The target was a polymerase nucleotidyl transferase domain-containing protein from Oceanospirillaceae, possibly a single domain of it: MTEDRLMLTLIEHNRSRIIDACQQFQVQRLSLFGSAATDQFNEQASDIDLLVEFNAQLKPTEYSACYFGLLSHLEVLLDRDIDLLTRSSLKNPYLKASIESTQQVLFDAA

The starting binder was a nanobody (VHH): QVQLVESGGGVVQTGDSLMLSCTVSGHIFEIMSAGWFRQTPRKQREFVAAITGYRGKTIYGNSVKGRFTVSRDNAKNMVYLRMNSLKPEDTAVYFCAVIYGGAGYVFPERFYDYWGQGTQVTVSS

Modelled complex:
């Protein structure tokens, strides 16, 4: 079984718990992206790459609490290191294009 | 389908050691966390120990910390509970349980999705 299939299995079996976490930490949208699409899950094969967008009305102190709360919660929930990238940190056009071509939306508050 | 079978239970004396095993059927055991619980007829099911799949982190219930050790062998799809310095109050049916990811190793039994049928441990005075 490829590492991508293991990761997707892990996420799918925990989908409701991921949704609950997103609601708890005021997430607007959460997506899976990155090397998850390849057999070349890196030497640190534990990393899960997520893109997060929080409720736009959060104050800075609330934003920090939601960010670290979500990160901490998901690392425990999925038993994996998580790279939690915010939309505001997407300044590199090549990274942005890679994310847009590979992302899978896990939660959307819409 | 995930199925779990516990083994290694039996009757032992106070102070003895015993090792329980749990065989987990399935091809992706390495991303599962495993927990051990125990049940007596008149009490709620008690958390005993847990171990995560990826990071191998362990957590123990207060009544067994220092006496019990949980471990796993991913190549054999097995989880172990080594019980040292057994006491009569350790008498119970012991269950293993698993879940994908880490949600269950810290939390009560309601987070574990798959359970074995249990194995009896009886500790005589």
């Amino acid at each position: 079984m490829t590492e991508d299939r293991l990761m997707l299995t892990l996420i799918e079996h925990n989908r409701s718990r991921i949704i609950d976490a997103c609601q708890q930490f005021q997430v607007q949208r959460l997506s899976l992206f990155g090397s998850a699409a390849t057999d070349q899950f890196n030497e640190q094969a534990s990393d899960i790459d997520l893109l997060v967008e929080f409720n736009a009305q959060l104050k800075p102190t609330e934003y920090s609490a939601c960010y670290f709360g979500l990160l901490s919660h998901l690392e425990v929930l999925l038993d994996r290191d998580i790279d939690l990238l915010t939309r505001s940190s997407l300044k590199n056009p090549y990274l942005k294009a890679s994310i847009e071509s590979t992302q899978q939306v896990l939660f959307d508050a819409a | 389908q995930v199925q779990l079978v516990e083994s290694g239970g039996g009757v032992v004396q106070t102070g003895d050691s015993l090792m329980l095993s749990c065989t987990v059927s399935g091809h992706i055991f390495e991303i599962m966390s495993a927990g051990w619980f125990r049940q007596t007829p008149r009490k709620q099911r008690e958390f005993v120990a847990a171990i995560t799949g990826y990071r191998g982190k362990t957590i123990y219930g207060n009544s067994v910390k220092g006496r019990f050790t949980v471990s796993r062998d991913n190549a054999k799809n097995m989880v172990y509970l080594r019980m040292n310095s057994l006491k009569p109050e350790d008498t119970a049916v012991y269950f293993c349980a698993v879940i994908y990811g880490g949600a269950g190793y810290v939390f009560p039994e309601r987070f574990y999705d798959y359970w074995g049928q249990g194995t009896q441990v009886t500790v005589s005075s």

The site combined a helical surface of the target, including L6, T9, L10, H13, N14, R17, V76 and L77, with a charged loop carrying D79, R80 and D81. The nanobody met it with all three of its binding loops: CDR1 lay near target L6 and L10, CDR2 ran along the charged loop, and CDR3 reached target H13, N14, R17, V76 and L77. Residues are numbered sequentially along each chain, without an antibody numbering scheme.

All structures and binding outcomes described here came from a predictive model, and none was measured. Each trial changed the best design so far, called the parent sequence, and was compared with it.

## Trial 1: G102Y

The change G102Y, in CDR3, ranked lower than the parent sequence. The glycine had formed a backbone-to-backbone hydrogen bond with target L77, whereas the tyrosine variant could not be placed on the target with confidence. Such a bond brings two main chains close together, and glycine, having no side chain, can adopt backbone angles that other residues find costly. Tyrosine may have disturbed that local shape.

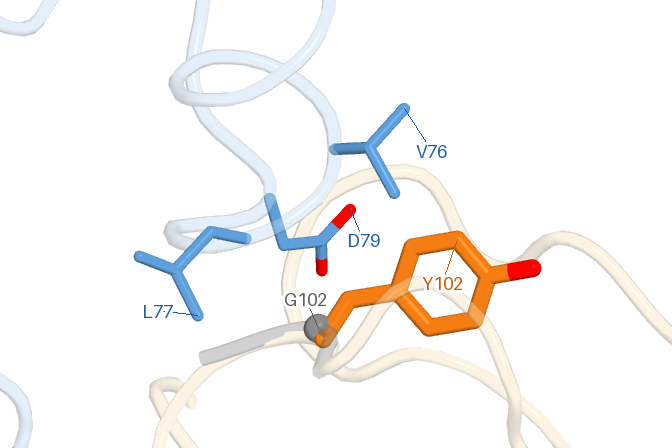
G102Y is shown near target V76, L77 and D79, with the old side chain in gray, the new one in orange and the target's residues in blue. In every panel, a dashed line is a polar contact in that particular model; the description keeps to bonds found in a majority of the models.

## Trial 2: E30A

With E30A in CDR1, the design scored above the parent sequence. Neither residue did much at the interface: the glutamate had grazed target L6, and the alanine grazed target R80. The larger differences lay elsewhere. Binder T52 gained a hydrogen bond to target D79 and binder R55 a salt bridge with target E75, while binder I28 stopped packing against target L6. The benefit may therefore have been indirect, through a small shift in how the nanobody sat. E30A was carried forward.

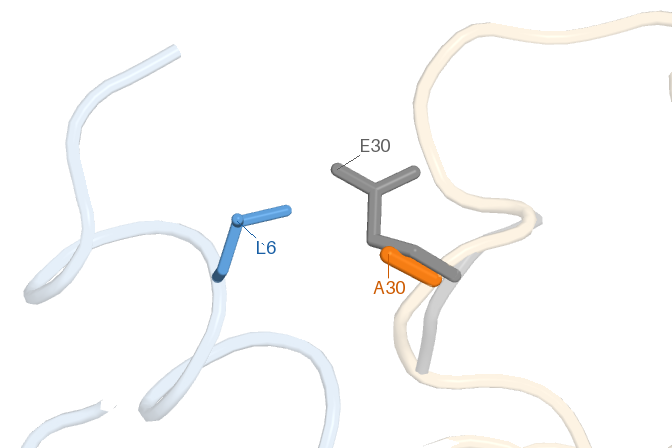
E30A is shown beside target L6.

## Trial 3: G101V and Y105T

Two CDR3 changes, G101V and Y105T, were together strongly disfavored by the calculation. Binder G101 had lain in light contact with target L10, N14, L77, L78 and D79, and binder Y105 had packed against target V76. The variant had no reliable binding pose. A branched valine could have crowded the space around the glycine, and threonine offered less packing surface than tyrosine, but this trial could not separate the two effects.

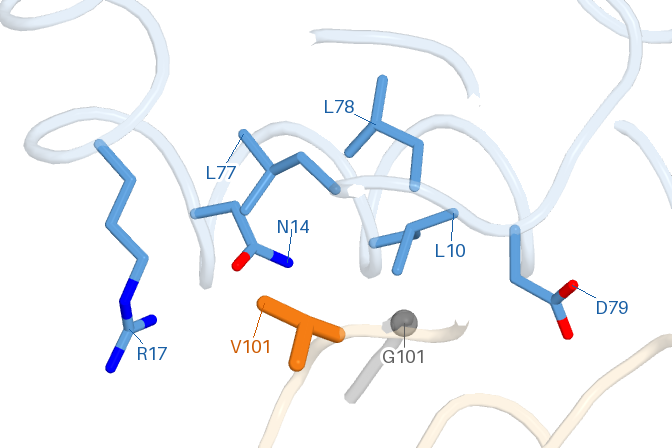
G101V is shown among target L10, N14, R17, L77, L78 and D79.

## Trial 4: Y100V and F111Y

Combining Y100V and F111Y, both in CDR3, gave a design that ranked about level with the parent sequence, which stayed in place. Binder Y100 had packed against target T9 and H13, with a backbone hydrogen bond to target N14. Valine kept that bond and packed against target L10 and H13 instead. At binder position 111, either aromatic residue only brushed target R17. In this pairing, a smaller nonpolar side chain seemed able to stand in for the ring at position 100.

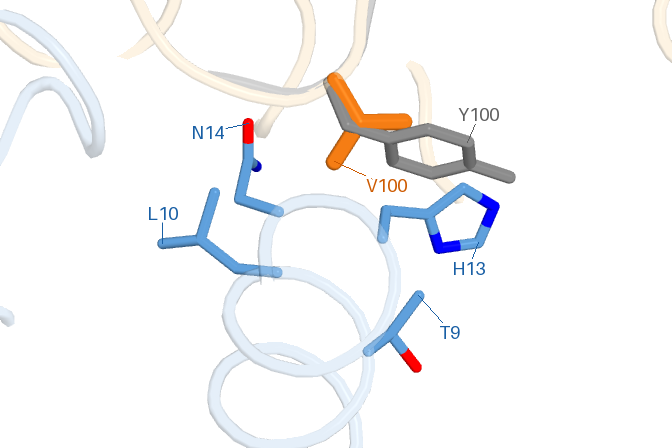
Y100V is shown with target T9, L10, H13 and N14.

## Trial 5: A30E and I31F

The CDR1 pair A30E and I31F scored far below the parent sequence. Binder A30 had been in marginal contact with target R80, while binder I31 had packed against target L6, T9 and L10. After the changes, the model found no convincing pose. Because A30E restored the original glutamate, this variant was simply the starting design with I31F. The starting design did have a defined pose, so its loss pointed to phenylalanine, whose rigid ring was probably too large for that helical patch.

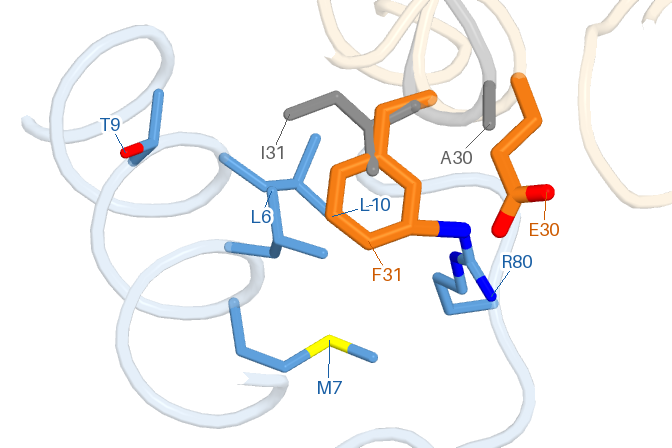
I31F and A30E are shown with target L6, M7, T9, L10 and R80.

## Trial 6: Y100T

Y100T, in CDR3, made the nanobody much less likely to bind, by the model. The tyrosine had packed against target T9 and H13 and bonded through its backbone to target N14, but the threonine variant had no dependable placement. The comparison with trial 4 was informative, because threonine is nearly the shape of valine, with a hydroxyl in place of a methyl group. Although valine had been tested alongside F111Y, the contrast suggested that this position needed nonpolar packing surface close to the backbone.

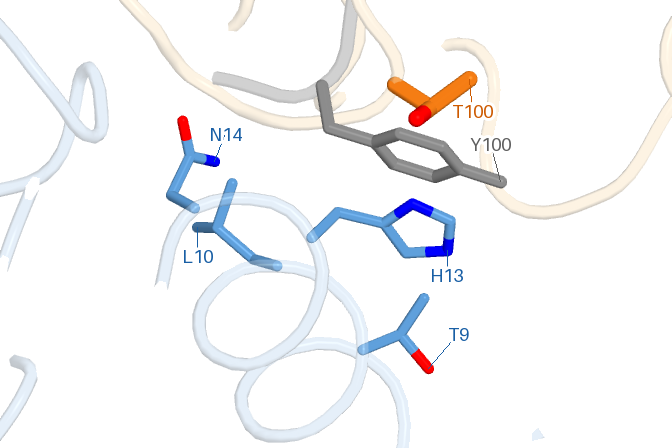
The Y100T variant is laid onto the earlier design's pose, near target T9, L10, H13 and N14.

## Trial 7: R55L and F111E

R55L in CDR2 and F111E in CDR3 together ranked higher than the parent sequence. Binder R55 had made salt bridges with target E75 and D81 and a hydrogen bond to the backbone of target R80. Leucine gave these up, keeping the packing and the backbone hydrogen bond with target D79. Meanwhile, binder position 111 went from a glancing contact with target R17 to a salt bridge with it, as suits a glutamate beside an arginine.

The new charge pair may have helped, and the old ones may have been worth little, as is common for salt bridges exposed to water. Neither change was tested alone, and both were carried forward.

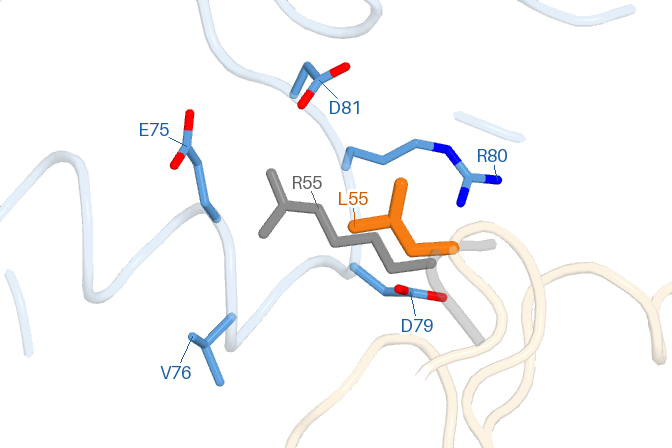
R55L is shown with target E75, V76, D79, R80 and D81.

## Trial 8: G102S

The calculation strongly disfavored G102S in CDR3. The parent's backbone hydrogen bond from this glycine to target L77 gave way to an uncertain pose, as it had with tyrosine. Since even a small side chain fared badly, bulk alone was an unlikely explanation. The loop more probably depended on glycine's backbone freedom, or on having no side chain there at all.

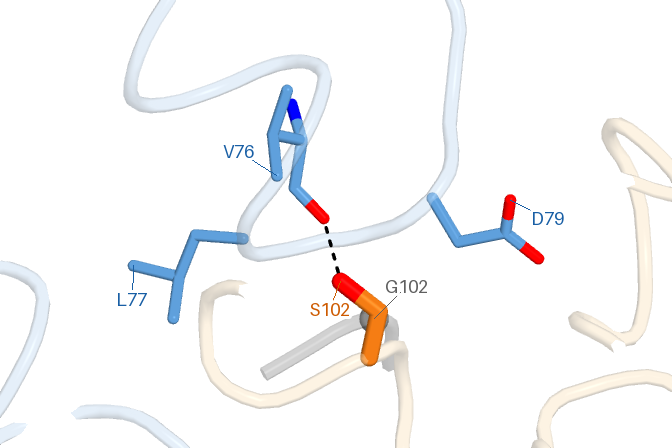
G102S is shown near target V76, L77 and D79.

## Trial 9: Y54N and Y100A

A design carrying Y54N in CDR2 and Y100A in CDR3 ranked far lower than the parent sequence. Binder Y54 had packed against target D47 and R80, hydrogen bonded to D47 and used its backbone to bond to target D79. Binder Y100 had covered target T9 and H13, with its backbone bonded to target N14. With both rings gone, no trustworthy complex emerged. Lost packing surface was a plausible cause, though the share of each change remained unknown.

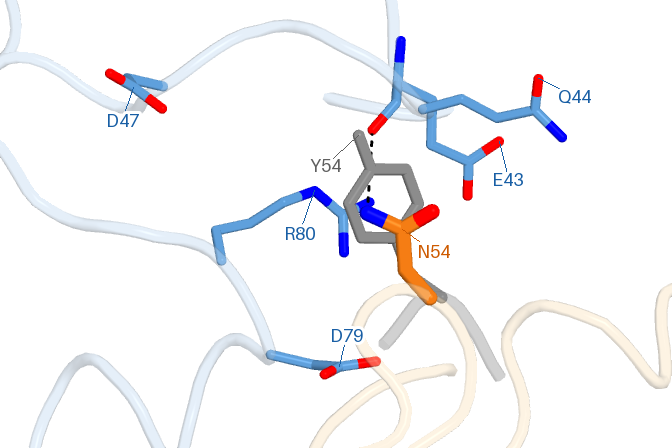
Y54N is shown with target E43, Q44, D47, D79 and R80.

## Trial 10: G53P and Y105L

G53P in CDR2, paired with Y105L in CDR3, was favored by the calculation. Binder G53 had made a backbone hydrogen bond to target D79. Proline, which has no backbone NH to donate, packed against D79 instead. Binder Y105 had by now only skimmed target V76, and leucine made no consistent contact with the target.

These contacts did not clearly explain the gain. Proline may have stiffened CDR2 in a suitable shape, but its effect was not isolated from that of the leucine. Both changes entered the parent sequence.

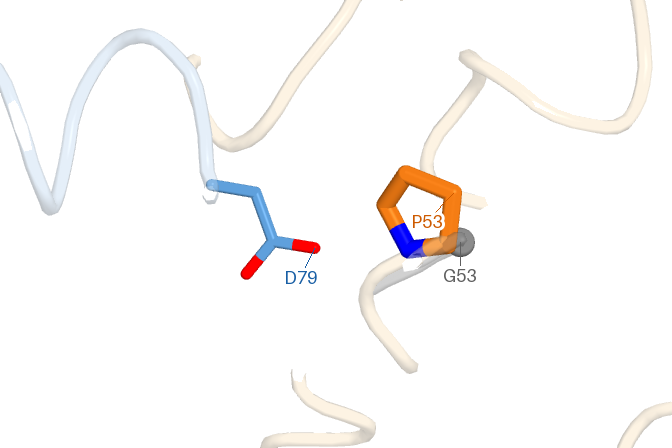
G53P is shown against target D79.

## Trial 11: H27I and K57D

After H27I in CDR1 and K57D in CDR2, the design was far less likely to bind, by the model. Binder H27 had packed against target M1, and binder K57 had lightly touched target V76 and D79. The variant could not be positioned reliably. Turning a positive charge into a negative one near target D79 might have caused repulsion, but the loss of the histidine could also have contributed.

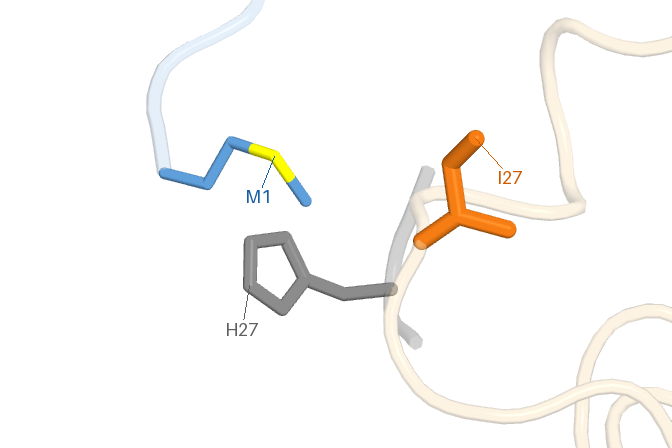
The H27I variant is laid onto the earlier design's pose, beside target M1.

## Trial 12: G101A

G101A, in CDR3, scored below the parent sequence. The glycine had made light contact with target L10, N14, L77, L78 and D79. Alanine still grazed N14 and L77 and now reached target R17, but it lost touch with the others, while binder L105 began to pack against target V76. One added methyl group apparently nudged the loop out of its close fit. This agreed with the poor result of the pair containing G101V.

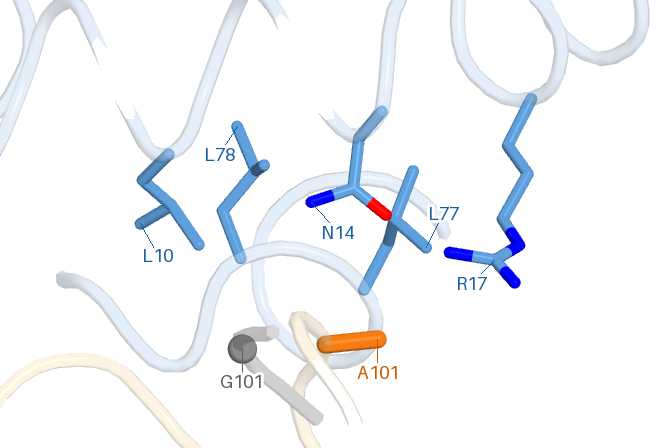
G101A is shown among target L10, N14, R17, L77 and L78.

## Trial 13: T52R

The CDR2 change T52R ranked much lower than the parent sequence. Threonine had packed against target D79 and hydrogen bonded to it. Arginine kept the packing, formed a salt bridge with D79 and added a hydrogen bond to the backbone of target V76. These attractive-looking contacts did not account for the outcome. Possibly the long, flexible arginine was costly to accommodate where a short hydroxyl side chain already fitted. Opposite charges alone did not guarantee an improvement.

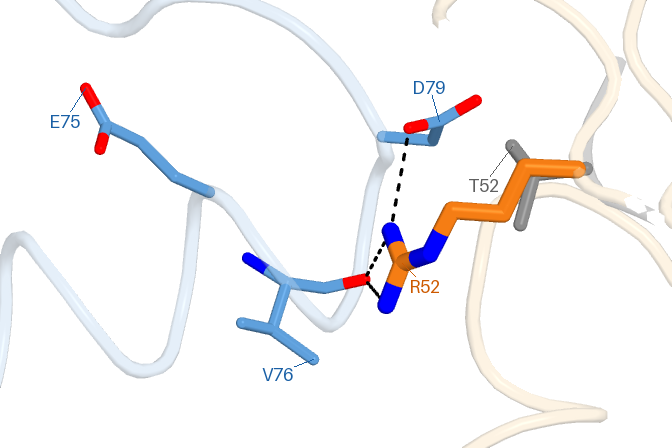
T52R is shown with target E75, V76 and D79.

## Trial 14: L55Y

With L55Y in CDR2, the nanobody was more likely to bind, by the model. Tyrosine retained the leucine's packing and backbone hydrogen bond with target D79. It also packed against target R80 and hydrogen bonded to target D81, including its backbone. Tyrosine seemed well matched to this loop, because its ring can lie against the carbon atoms of charged side chains while its hydroxyl finds polar partners. The change was carried forward.

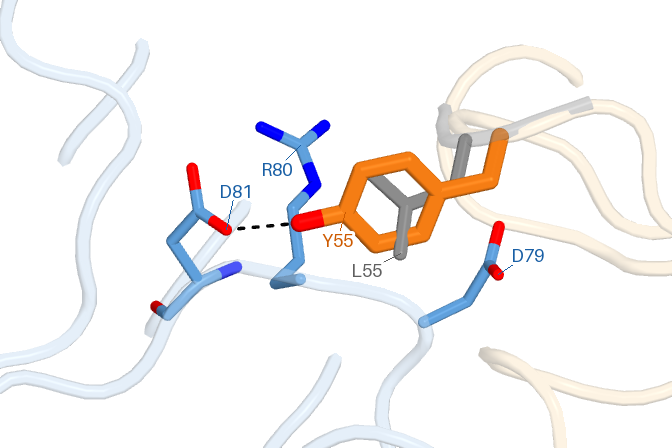
L55Y is shown with target D79, R80 and D81.

## Trial 15: Y100K

Y100K, in CDR3, scored well below the parent sequence, a large drop. Lysine still packed against target H13, but the packing with target T9 disappeared, and the backbone hydrogen bond moved from target N14 to H13. Further along the loop, binder G104 replaced binder G102 as the backbone partner of target L77. CDR3 thus appeared to have slipped out of register. As with threonine, a more polar side chain seemed a poor substitute for the tyrosine ring.

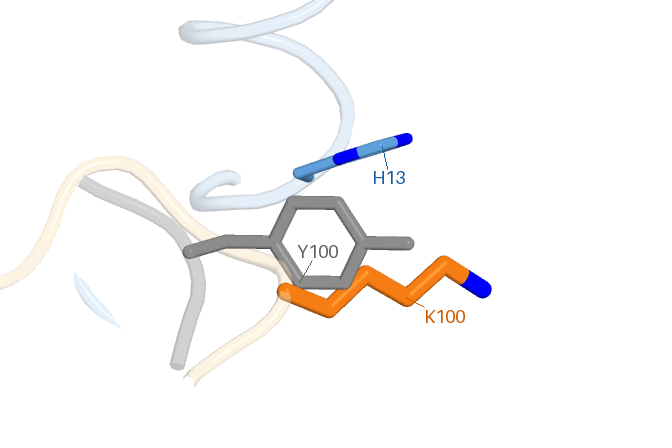
Y100K is shown near target H13, with the old binder laid onto the new pose.

## Trial 16: I28E

The calculation favored I28E, in CDR1, over the parent sequence. Isoleucine had packed against target M1, whereas glutamate only brushed target L6 and T9. No new bond explained the improvement. A charged residue may simply have suited this peripheral position, where it could face water. I28E joined the parent sequence.

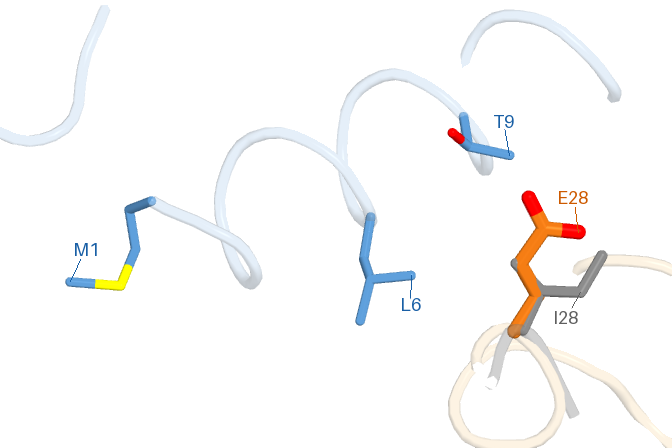
I28E is shown with target M1, L6 and T9.

## Trial 17: I31L

I31L, also in CDR1, ranked lower than the parent sequence. Isoleucine had packed against target L6, T9 and L10, while leucine kept L6 and T9 but lost L10. The two residues have the same atoms and differ in where they branch. Together with the phenylalanine result, this suggested that the patch selected for shape as well as hydrophobicity.

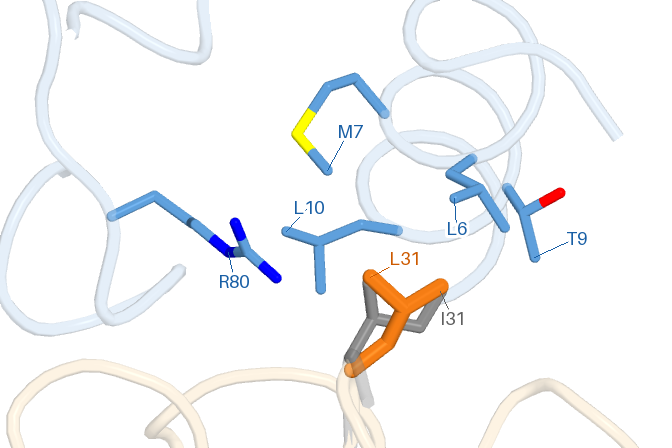
I31L is shown with target L6, M7, T9, L10 and R80.

## The final design

The best design overall came from trial 16. It differed from the start by I28E, E30A, G53P, R55Y, Y105L and F111E, ranked far higher, and had a confidently predicted interface.

Its sequence was: QVQLVESGGGVVQTGDSLMLSCTVSGHEFAIMSAGWFRQTPRKQREFVAAITPYYGKTIYGNSVKGRFTVSRDNAKNMVYLRMNSLKPEDTAVYFCAVIYGGAGLVFPEREYDYWGQGTQVTVSS

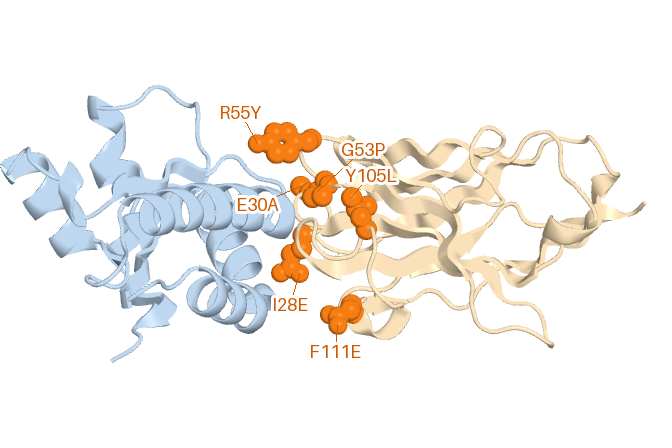
The whole final complex is shown with the target in pale blue, the binder in pale orange and the side chains that differ from the start as orange spheres.

## What this target wants from a binder

At the target's charged loop, the predictions favored uncharged CDR2 residues that pack and hydrogen bond. Binder T52, P53, Y54 and Y55 all met target D79, both tyrosines lay against target R80, and Y55 bonded to target D81. Arginine at binder position 52 was disfavored despite its salt bridge, as was the pair of changes that put aspartate at position 57.

On the helical surface, the predictions favored isoleucine at binder position 31, against target L6, T9 and L10, over leucine or phenylalanine. Binder position 100 appeared to need a ring or nonpolar side chain against target H13, with its backbone bonded to target N14, and threonine and lysine fared badly there. Binder positions 101 and 102 were best left as glycine, probably letting the backbones of binder G102 and A103 bond to target L77.

Toward the edges, the favored design placed glutamate at binder position 111 opposite target R17, although that change was only tested in a pair. It also had glutamate at binder position 28 and alanine at 30, both making little contact. By these predictions, the main things to avoid were side chains on the CDR3 glycines, a different shape at position 31, and small polar or charged replacements at position 100.